Side-chain chemistry at a nanobody interface with a bacterial divalent cation tolerance protein

A binder that covers a polar surface must strip water from it and make up for the interactions that water provided. The site considered here, on a bacterial divalent cation tolerance protein, poses this problem across helices, strands and loops, where charged side chains lie among aromatic rings and aliphatic groups. Our binder is a nanobody, whose three variable loops are called CDR1, CDR2 and CDR3.

Target sequence: MTAIAVVTTVGSKKEARTMARALVEAKLAACAQISRIESVYAWKGRIEHGKEYRLLFKTTAEQYDAVESAIRGLHSYELPAIHAFAFERVSAPYADWIESSTR

Starting nanobody sequence: QLQLVESGGGLVQPGGSLRLSCEASGFAVSTNNMGWYRQAPGKQRELVAYILKMGVTDYADSVKGRFTISRDNAKNTVYLQMNSLRPEDTAIYYCAKLTIFEPRIRASYWGKGTPVTVSS

Folding the sequences together gives this model.
């Protein structure tokens, strides 16, 4: 078992809260953290600037494919950013809580 | 083949209400982002409301509190309930299938439109 964080970005707070609730209720993630971010990116030859919301899901490596699939099914973006970080170090009680709170 | 068919437009007095319908075929409204645009004479087409595939809705400031977008997945239909209509709401209303590229909203397909006239 390996605890991981899975990250995606959505365009509104309503979307962030809806997705966070869906994944936690389905026990695909132990928790979801939401933060407001500013994004700067190139799109169709222009530099765009906007506000978005970053979601960070605490889950397990075993759940990654299910989490990605759930995110894709809910996400409104054509090409959603979805990626994961493994925890290089994590406290054992916290990792145990993540594992016990997911499928 | 994709199709969007709008209905429910017409002539209405200021303060009145109309409900627009958009029946989709060739794809499911439940798994797509959908929206309503309008184009007043001499103006550019503007997005007035959208509903995302996870059910989140939003509105242009000019219609917020008066318009409600919804969908009926069993009928594959999107609705725009327009209350407290004003003369400036006079436009052709278009249903659209939306594509969102981080976070830019584009219509990827349009209906033919249904005209709405608000006048005494």
């Amino acid at each position: 078992m390996t605890a991981i964080a899975v990250v995606t970005t959505v365009g509104s707070k309503k979307e962030a809260r809806t997705m966070a609730r869906a994944l936690v209720e389905a026990k695909l993630a132990a928790c979801a953290q939401i933060s407001r971010i500013e994004s700067v990116y190139a799109w169709k030859g222009r530099i765009e600037h906007g506000k978005e919301y970053r979601l960070l899901f605490k889950t397990t490596a075993e759940q990654y494919d299910a989490v990605e699939s759930a995110i894709r099914g809910l996400h409104s973006y054509e090409l959603p950013a979805i990626h994961a970080f493994a925890f290089e170090r994590v406290s054992a009680p916290y990792a145990d809580w993540i594992e016990s709170s997911t499928r | 083949q994709l199709q969007l068919v709008e209905s429910g437009g017409g002539l209405v007095q200021p303060g009145g209400s109309l409900r627009l319908s958009c029946e989709a075929s060739g794809f499911a409204v439940s798994t797509n982002n959908m929206g309503w645009y309008r184009q007043a004479p001499g103006k550019q087409r503007e997005l007035v409301a959208y509903i995302l595939k996870m059910g989140v809705t939003d509105y242009a400031d000019s219609v917020k509190g008066r318009f409600t977008i919804s969908r009926d997945n069993a009928k594959n239909t999107v609705y725009l309930q327009m209350n407290s209509l004003r003369p400036e709401d006079t436009a052709i209303y278009y249903c659209a299938k939306l594509t969102i590229f981080e976070p830019r909203i584009r219509a990827s397909y349009w209906g033919k439109g249904t005209p709405v006239t608000v006048s005494s």

Residues are numbered sequentially along each chain, not by an antibody scheme. However plausible they look, all structures and binding effects here are computed, not measured. Each mutant is made from, and compared with, the parent sequence, meaning the best design so far.

1. The L52S change, in the binder's CDR2, is predicted to hurt binding. A branched hydrophobic side chain gives way to a small hydroxyl-bearing one, so lost packing is a possible cause. Neither the starting design nor this mutant can be placed reliably on the target, however, so there are no contacts to check.

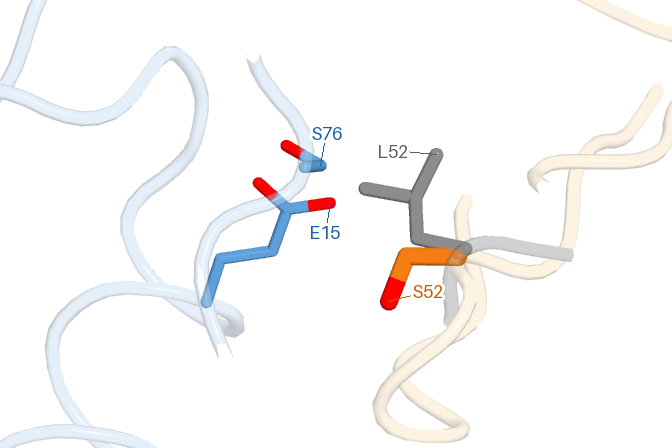
L52S near target E15 and S76, with the old side chain in gray, the new one in orange and target residues in blue. Dashes in these pictures mark polar contacts in a single prediction; the text counts only contacts that most of the models share.

2. When M54Y in CDR2 and I100Y in CDR3 are modeled together, the complex is destabilized. Both substitutions replace a nonaromatic hydrophobic side chain with a bulky phenol. The binding geometry remains uncertain, and we cannot assign the loss to either one.

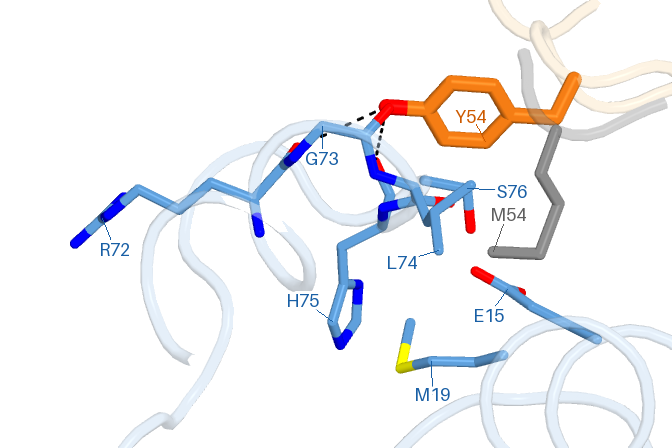
M54Y near target E15, M19 and the stretch from R72 to S76.

3. I100R, in CDR3, leaves the nanobody a stronger predicted binder. The complex now has a defined geometry, in which binder R100 forms a salt bridge with target E15, hydrogen-bonds to target S76 and lies against target S76 and Y77. Its backbone also hydrogen-bonds to that of target E78. Arginine probably suits this spot because it offers both a long stem for packing and a charged tip for the carboxylate. This mutant becomes the parent sequence.

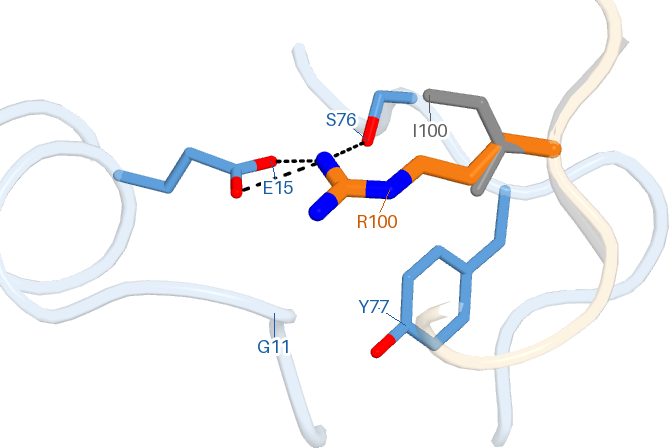
I100R beside target G11, E15, S76 and Y77.

4. For P103H, in CDR3, predicted affinity is essentially flat. Proline rests against target Y41 and E52, whereas histidine touches target Y41 and G50 and hydrogen-bonds to the tyrosine. Elsewhere, binder N33 gains packing against target S76, and binder E102 gains a backbone hydrogen bond with target Y77. The added contacts bring no clear benefit, and the parent sequence keeps its proline.

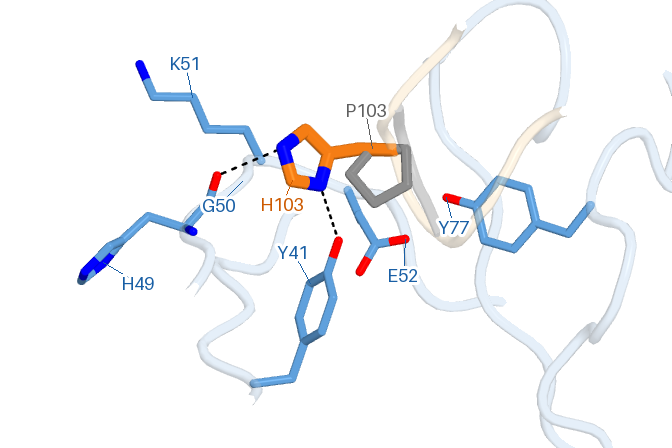
P103H among target Y41, G50, E52 and Y77.

5. The K53D and F101I changes, in CDR2 and CDR3, are together predicted to hurt binding severely. In the parent sequence, K53 donates hydrogen bonds to the backbone of target R72 and H75, while F101 leans on target W43. The mutant has no reliable placement. Aspartate cannot donate to backbone carbonyls, and isoleucine lacks an aromatic face, so either substitution could be responsible.

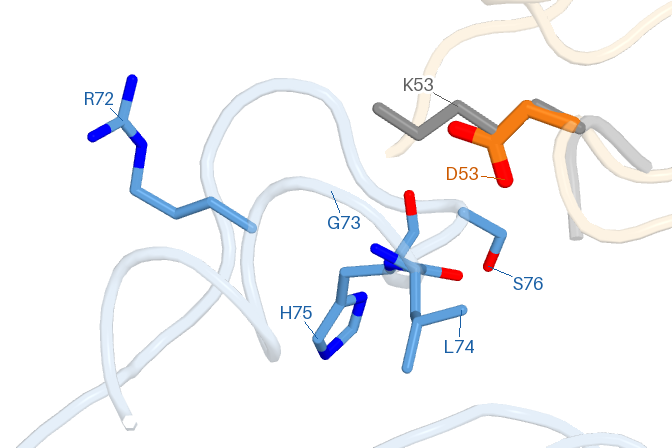
K53D beside the target segment from R72 to S76.

6. When M54W is modeled, the complex is strongly destabilized. Binder M54 nestles against target E15, T18 and L74, all helical residues, but with tryptophan the nanobody no longer docks convincingly. A rigid double ring is probably too bulky for a space that accepts a slender, flexible chain.

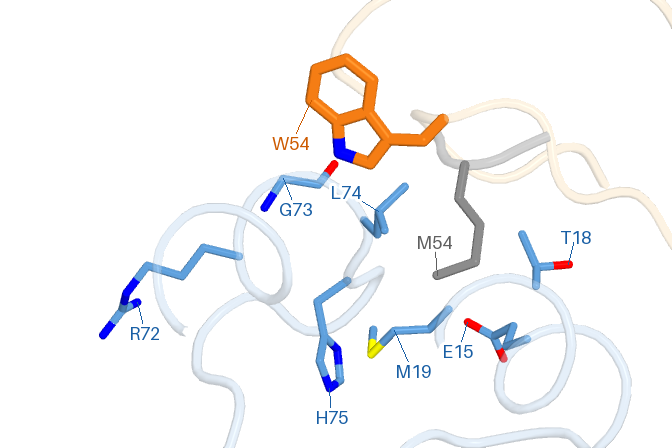
M54W among target E15, T18, M19 and L74.

7. L52A with R100F leaves the nanobody a much weaker predicted binder. Binder L52 and R100 both contact target E15 and S76 in the parent sequence, and without them no trustworthy arrangement emerges. Alanine offers little packing surface, and phenylalanine cannot form a salt bridge. The pair may therefore undermine the same patch twice, though their shares are unknown.

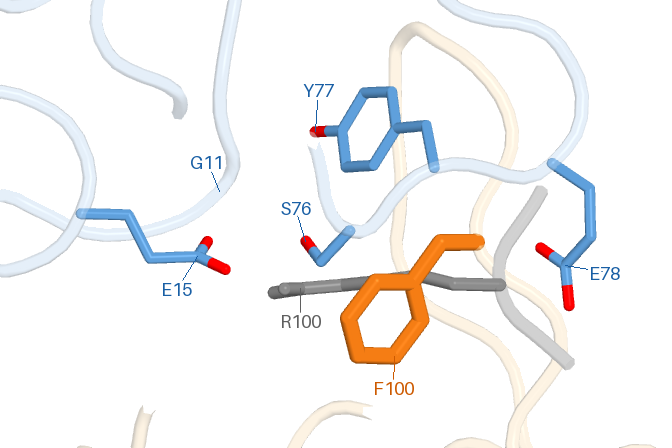
R100F near target E15, S76, Y77 and E78.

8. With P103D, computed affinity stays about level. Aspartate exchanges proline's packing against target Y41 and E52 for a hydrogen bond to that tyrosine. Binder F101 and R104 also come to touch target Y41, and binder E102 gains a backbone hydrogen bond with target Y77. Proline, histidine and aspartate fare alike, which suggests a permissive position. The parent sequence is unchanged.

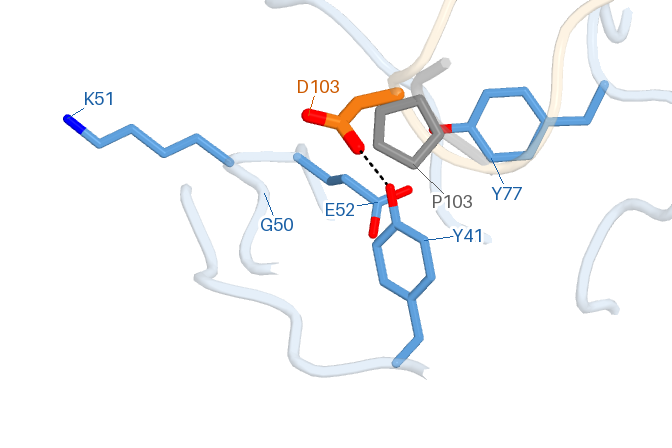
P103D among target Y41, G50, E52 and Y77.

9. The N33Q and R100L changes are together expected to hurt binding badly. Binder N33, in CDR1, hydrogen-bonds to the backbone of target S76, and glutamine's extra methylene may spoil that geometry. Leucine, meanwhile, cannot reproduce arginine's salt bridge to target E15 or its side-chain hydrogen bond to target S76. The mutant's position on the target is unresolved, and the two effects cannot be separated.

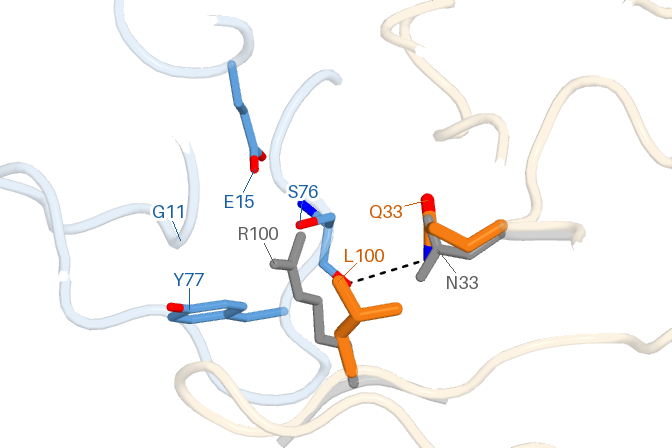
R100L and N33Q near target G11, E15, S76 and Y77.

10. When E102K is modeled in CDR3, the complex is greatly stabilized. Binder E102 holds a negative charge close to another, that of target E52. Lysine forms a salt bridge there instead and lays its chain against target Y41 and Y77. Binder N33, K53 and F101 also gain packing, against target S76, L74 and Y41 respectively. The gain is probably so large because one substitution both removes a repulsion and adds an attraction. K102 joins R100 in the parent sequence.

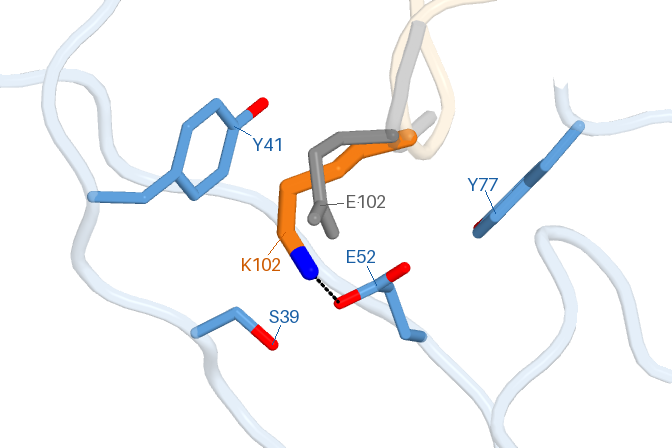
E102K among target S39, Y41, E52 and Y77.

11. T99Y, in CDR3, leaves the nanobody about as good a binder in the prediction. Threonine both touches and hydrogen-bonds to target E78, while tyrosine only touches it. Binder K53 also loses its packing against target H75. Either these contacts matter little or the larger ring compensates. The substitution is not carried forward.

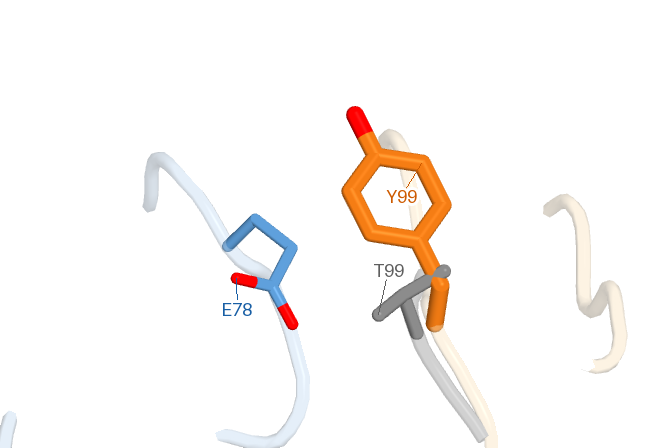
T99Y beside target E78.

12. For M54L, predicted affinity goes down. Leucine keeps methionine's contacts with target T18 and L74 but misses target E15, and binder K53 loses contact with target L74. The two side chains are similar in size and both hydrophobic, so the likelier difference is shape, leucine being shorter and branched.

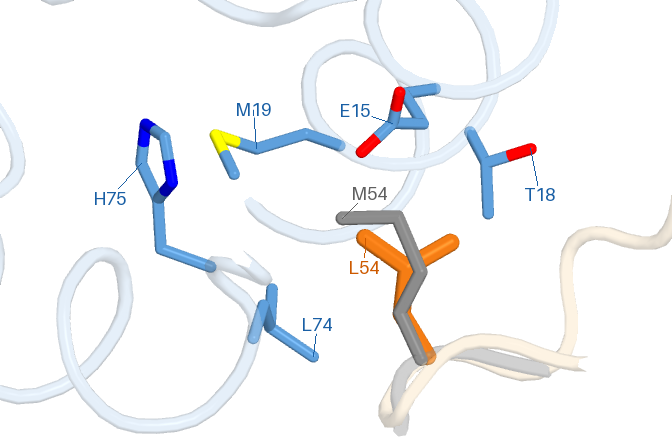
M54L among target E15, T18, M19 and L74.

13. The M54K change is predicted to hurt binding sharply. Methionine's fit against target E15, T18 and L74 gives way to a complex with no dependable geometry. Lysine is also long and unbranched, and target E15 might seem a natural partner. The cost of partly burying a charge beside target L74 plausibly outweighs that attraction.

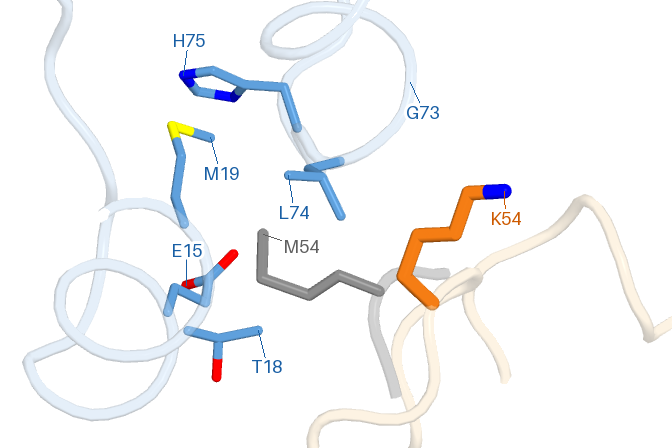
M54K among target E15, T18, M19 and L74.

14. When R106E is modeled in CDR3, the stability of the complex is largely unaffected. Arginine only grazes target W43, whereas glutamate sits against it and forms a salt bridge with target K44. Binder R104 also gains packing against target E48. A salt bridge at the edge of an interface may do little more than repay the water it displaces. The parent sequence retains R106.

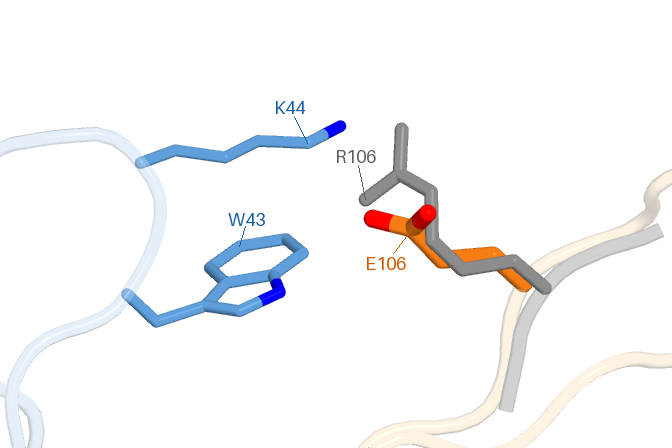
R106E beside target W43 and K44.

15. P103K with R104H, both in CDR3, leaves the nanobody a stronger predicted binder. In the parent sequence, P103 touches target E52, while R104 lies against target W43 and pairs with target E48. In the mutant, K103 takes over that salt bridge and hydrogen-bonds to the backbone of target H49. Binder H104 contacts target Y41, W43 and E48 and hydrogen-bonds to the tyrosine, although binder V56 loses contact with target T18. The benefit may come from a division of labor between charge pairing and aromatic packing, but neither substitution is tested alone. Both enter the parent sequence.

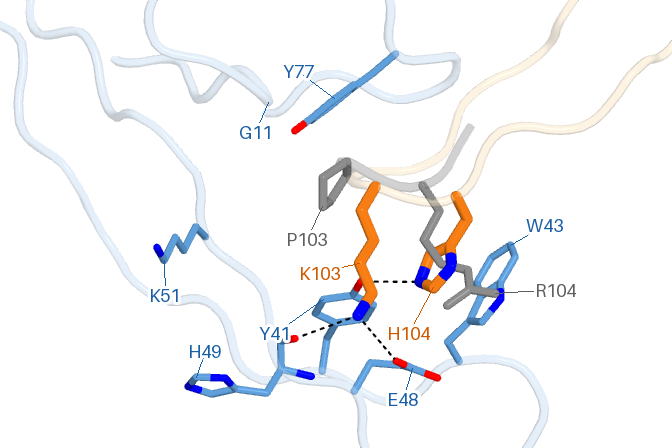
P103K and R104H among target Y41, W43, E48 and H49.

16. With N33D and R100Y together, computed affinity falls. Tyrosine preserves the packing against target S76 and Y77 and the backbone bond to target E78, but loses the salt bridge to target E15 and the hydrogen bond to target S76. Binder D33 hydrogen-bonds to that serine without asparagine's packing. Binder L52 loses contact with target S76, and binder F101 with target Y41. Binder K103 trades its salt bridge for a hydrogen bond to the backbone of target K51, while binder R106 approaches the like-charged target K44. Poorer charge pairing is a reasonable explanation, though we cannot blame one substitution.

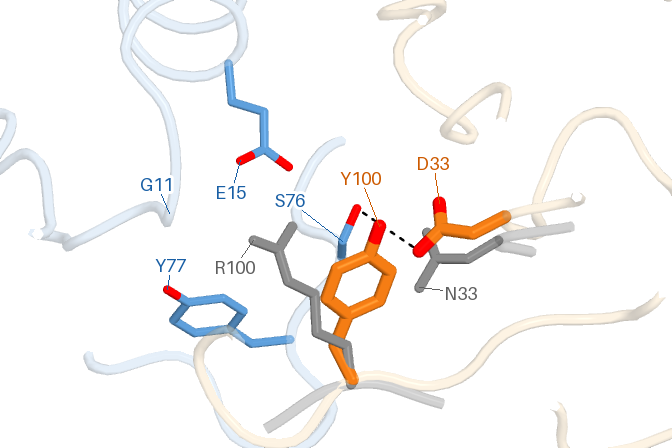
R100Y and N33D near target G11, E15, S76 and Y77.

17. The L52K change is predicted to hurt binding greatly. Leucine lies against target E15 and S76, and the lysine mutant cannot be positioned with confidence. Target E15 already pairs with binder R100, so a second cation may crowd the first while giving up hydrophobic packing. A need for that packing would also fit the result for L52S.

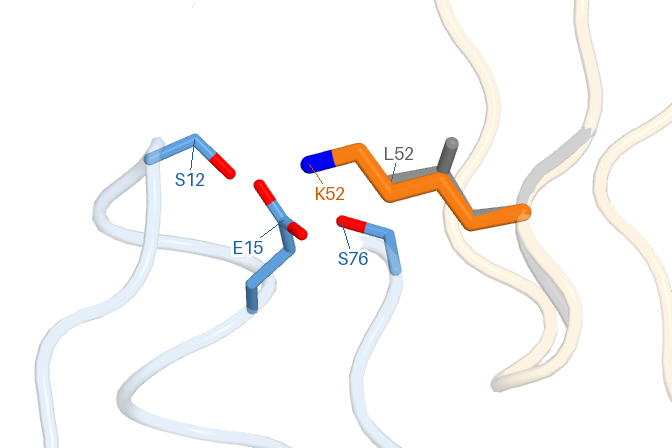
L52K, laid onto the earlier design's pose, near target S12, E15 and S76.

18. When M54L is modeled again, now in the parent sequence carrying K103 and H104, the complex is destabilized. This time leucine touches target E15, T18 and L74 just as methionine does, so the contacts do not explain the loss. The same result in two backgrounds suggests a finer preference for methionine's shape or flexibility.

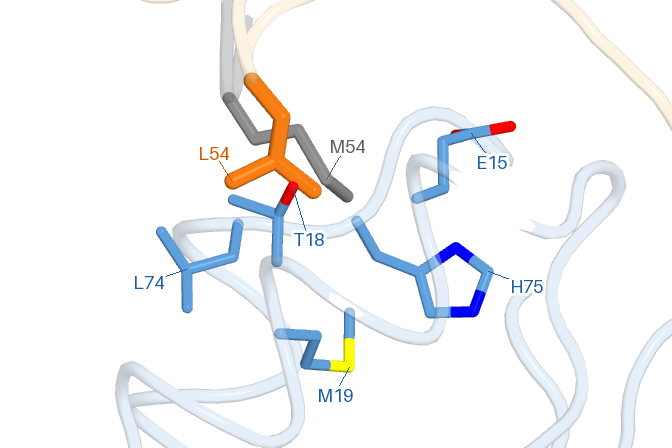
M54L near target E15, T18, L74 and H75.

19. K53Q with K102M leaves the nanobody a weaker predicted binder. Glutamine keeps the hydrogen bonds to the backbone of target R72 and H75 and adds one to that of target G73, while its packing shifts from target L74 and H75 to that glycine. Methionine still touches target Y41 but loses target Y77 and the salt bridge with target E52. Binder R106 also moves near the like-charged target K44. The missing salt bridge is a likely contributor, but both substitutions remove a positive charge, and either could matter.

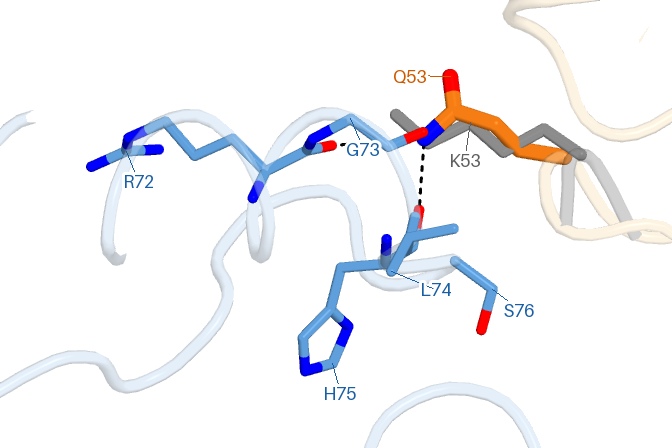
K53Q beside the target segment from R72 to S76.

The best design overall is mutant 15, which carries I100R, E102K, P103K and R104H. It is predicted to bind far better than the starting design, and its interface is modeled with moderate confidence.

Final nanobody sequence: QLQLVESGGGLVQPGGSLRLSCEASGFAVSTNNMGWYRQAPGKQRELVAYILKMGVTDYADSVKGRFTISRDNAKNTVYLQMNSLRPEDTAIYYCAKLTRFKKHIRASYWGKGTPVTVSS

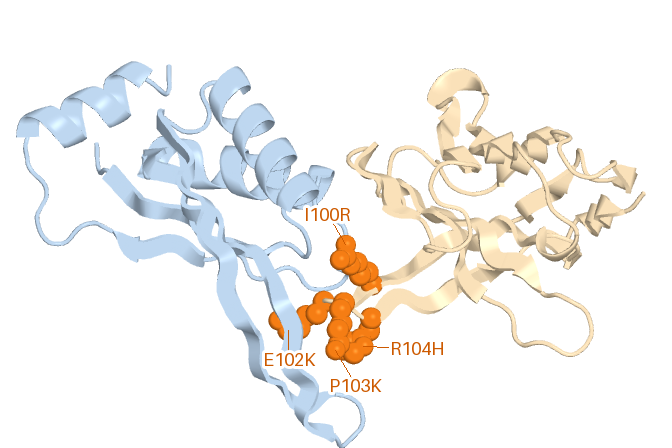
The final complex, with the target in pale blue, the binder in pale orange and side chains that differ from the start as orange spheres.

For this target, the predictions favor a CDR3 that meets glutamates with long, positively charged side chains. The clearest cases are binder R100 against target E15 and binder K102 against target E52, each combining a salt bridge with packing against tyrosine. Binder K103 and H104 are favored as a pair, reaching target E48 and joining binder F101 on the rings of target Y41 and W43. Binder positions 99 and 106 tolerate the alternatives tried, as does 103 when changed alone.

In CDR2, the predictions favor nonpolar side chains of particular shapes, with leucine at 52 and methionine at 54. Binder K53 and, in CDR1, N33 supply hydrogen bonds to the target backbone, although they are varied only in double mutants. The things to avoid are a negative charge at binder position 102, an uncharged replacement for R100, a small side chain at 52, and a branched or bulky one at 54. Positive charge also needs careful placement, since lysine at binder position 52 or 54 is strongly disfavored even with a target glutamate close by.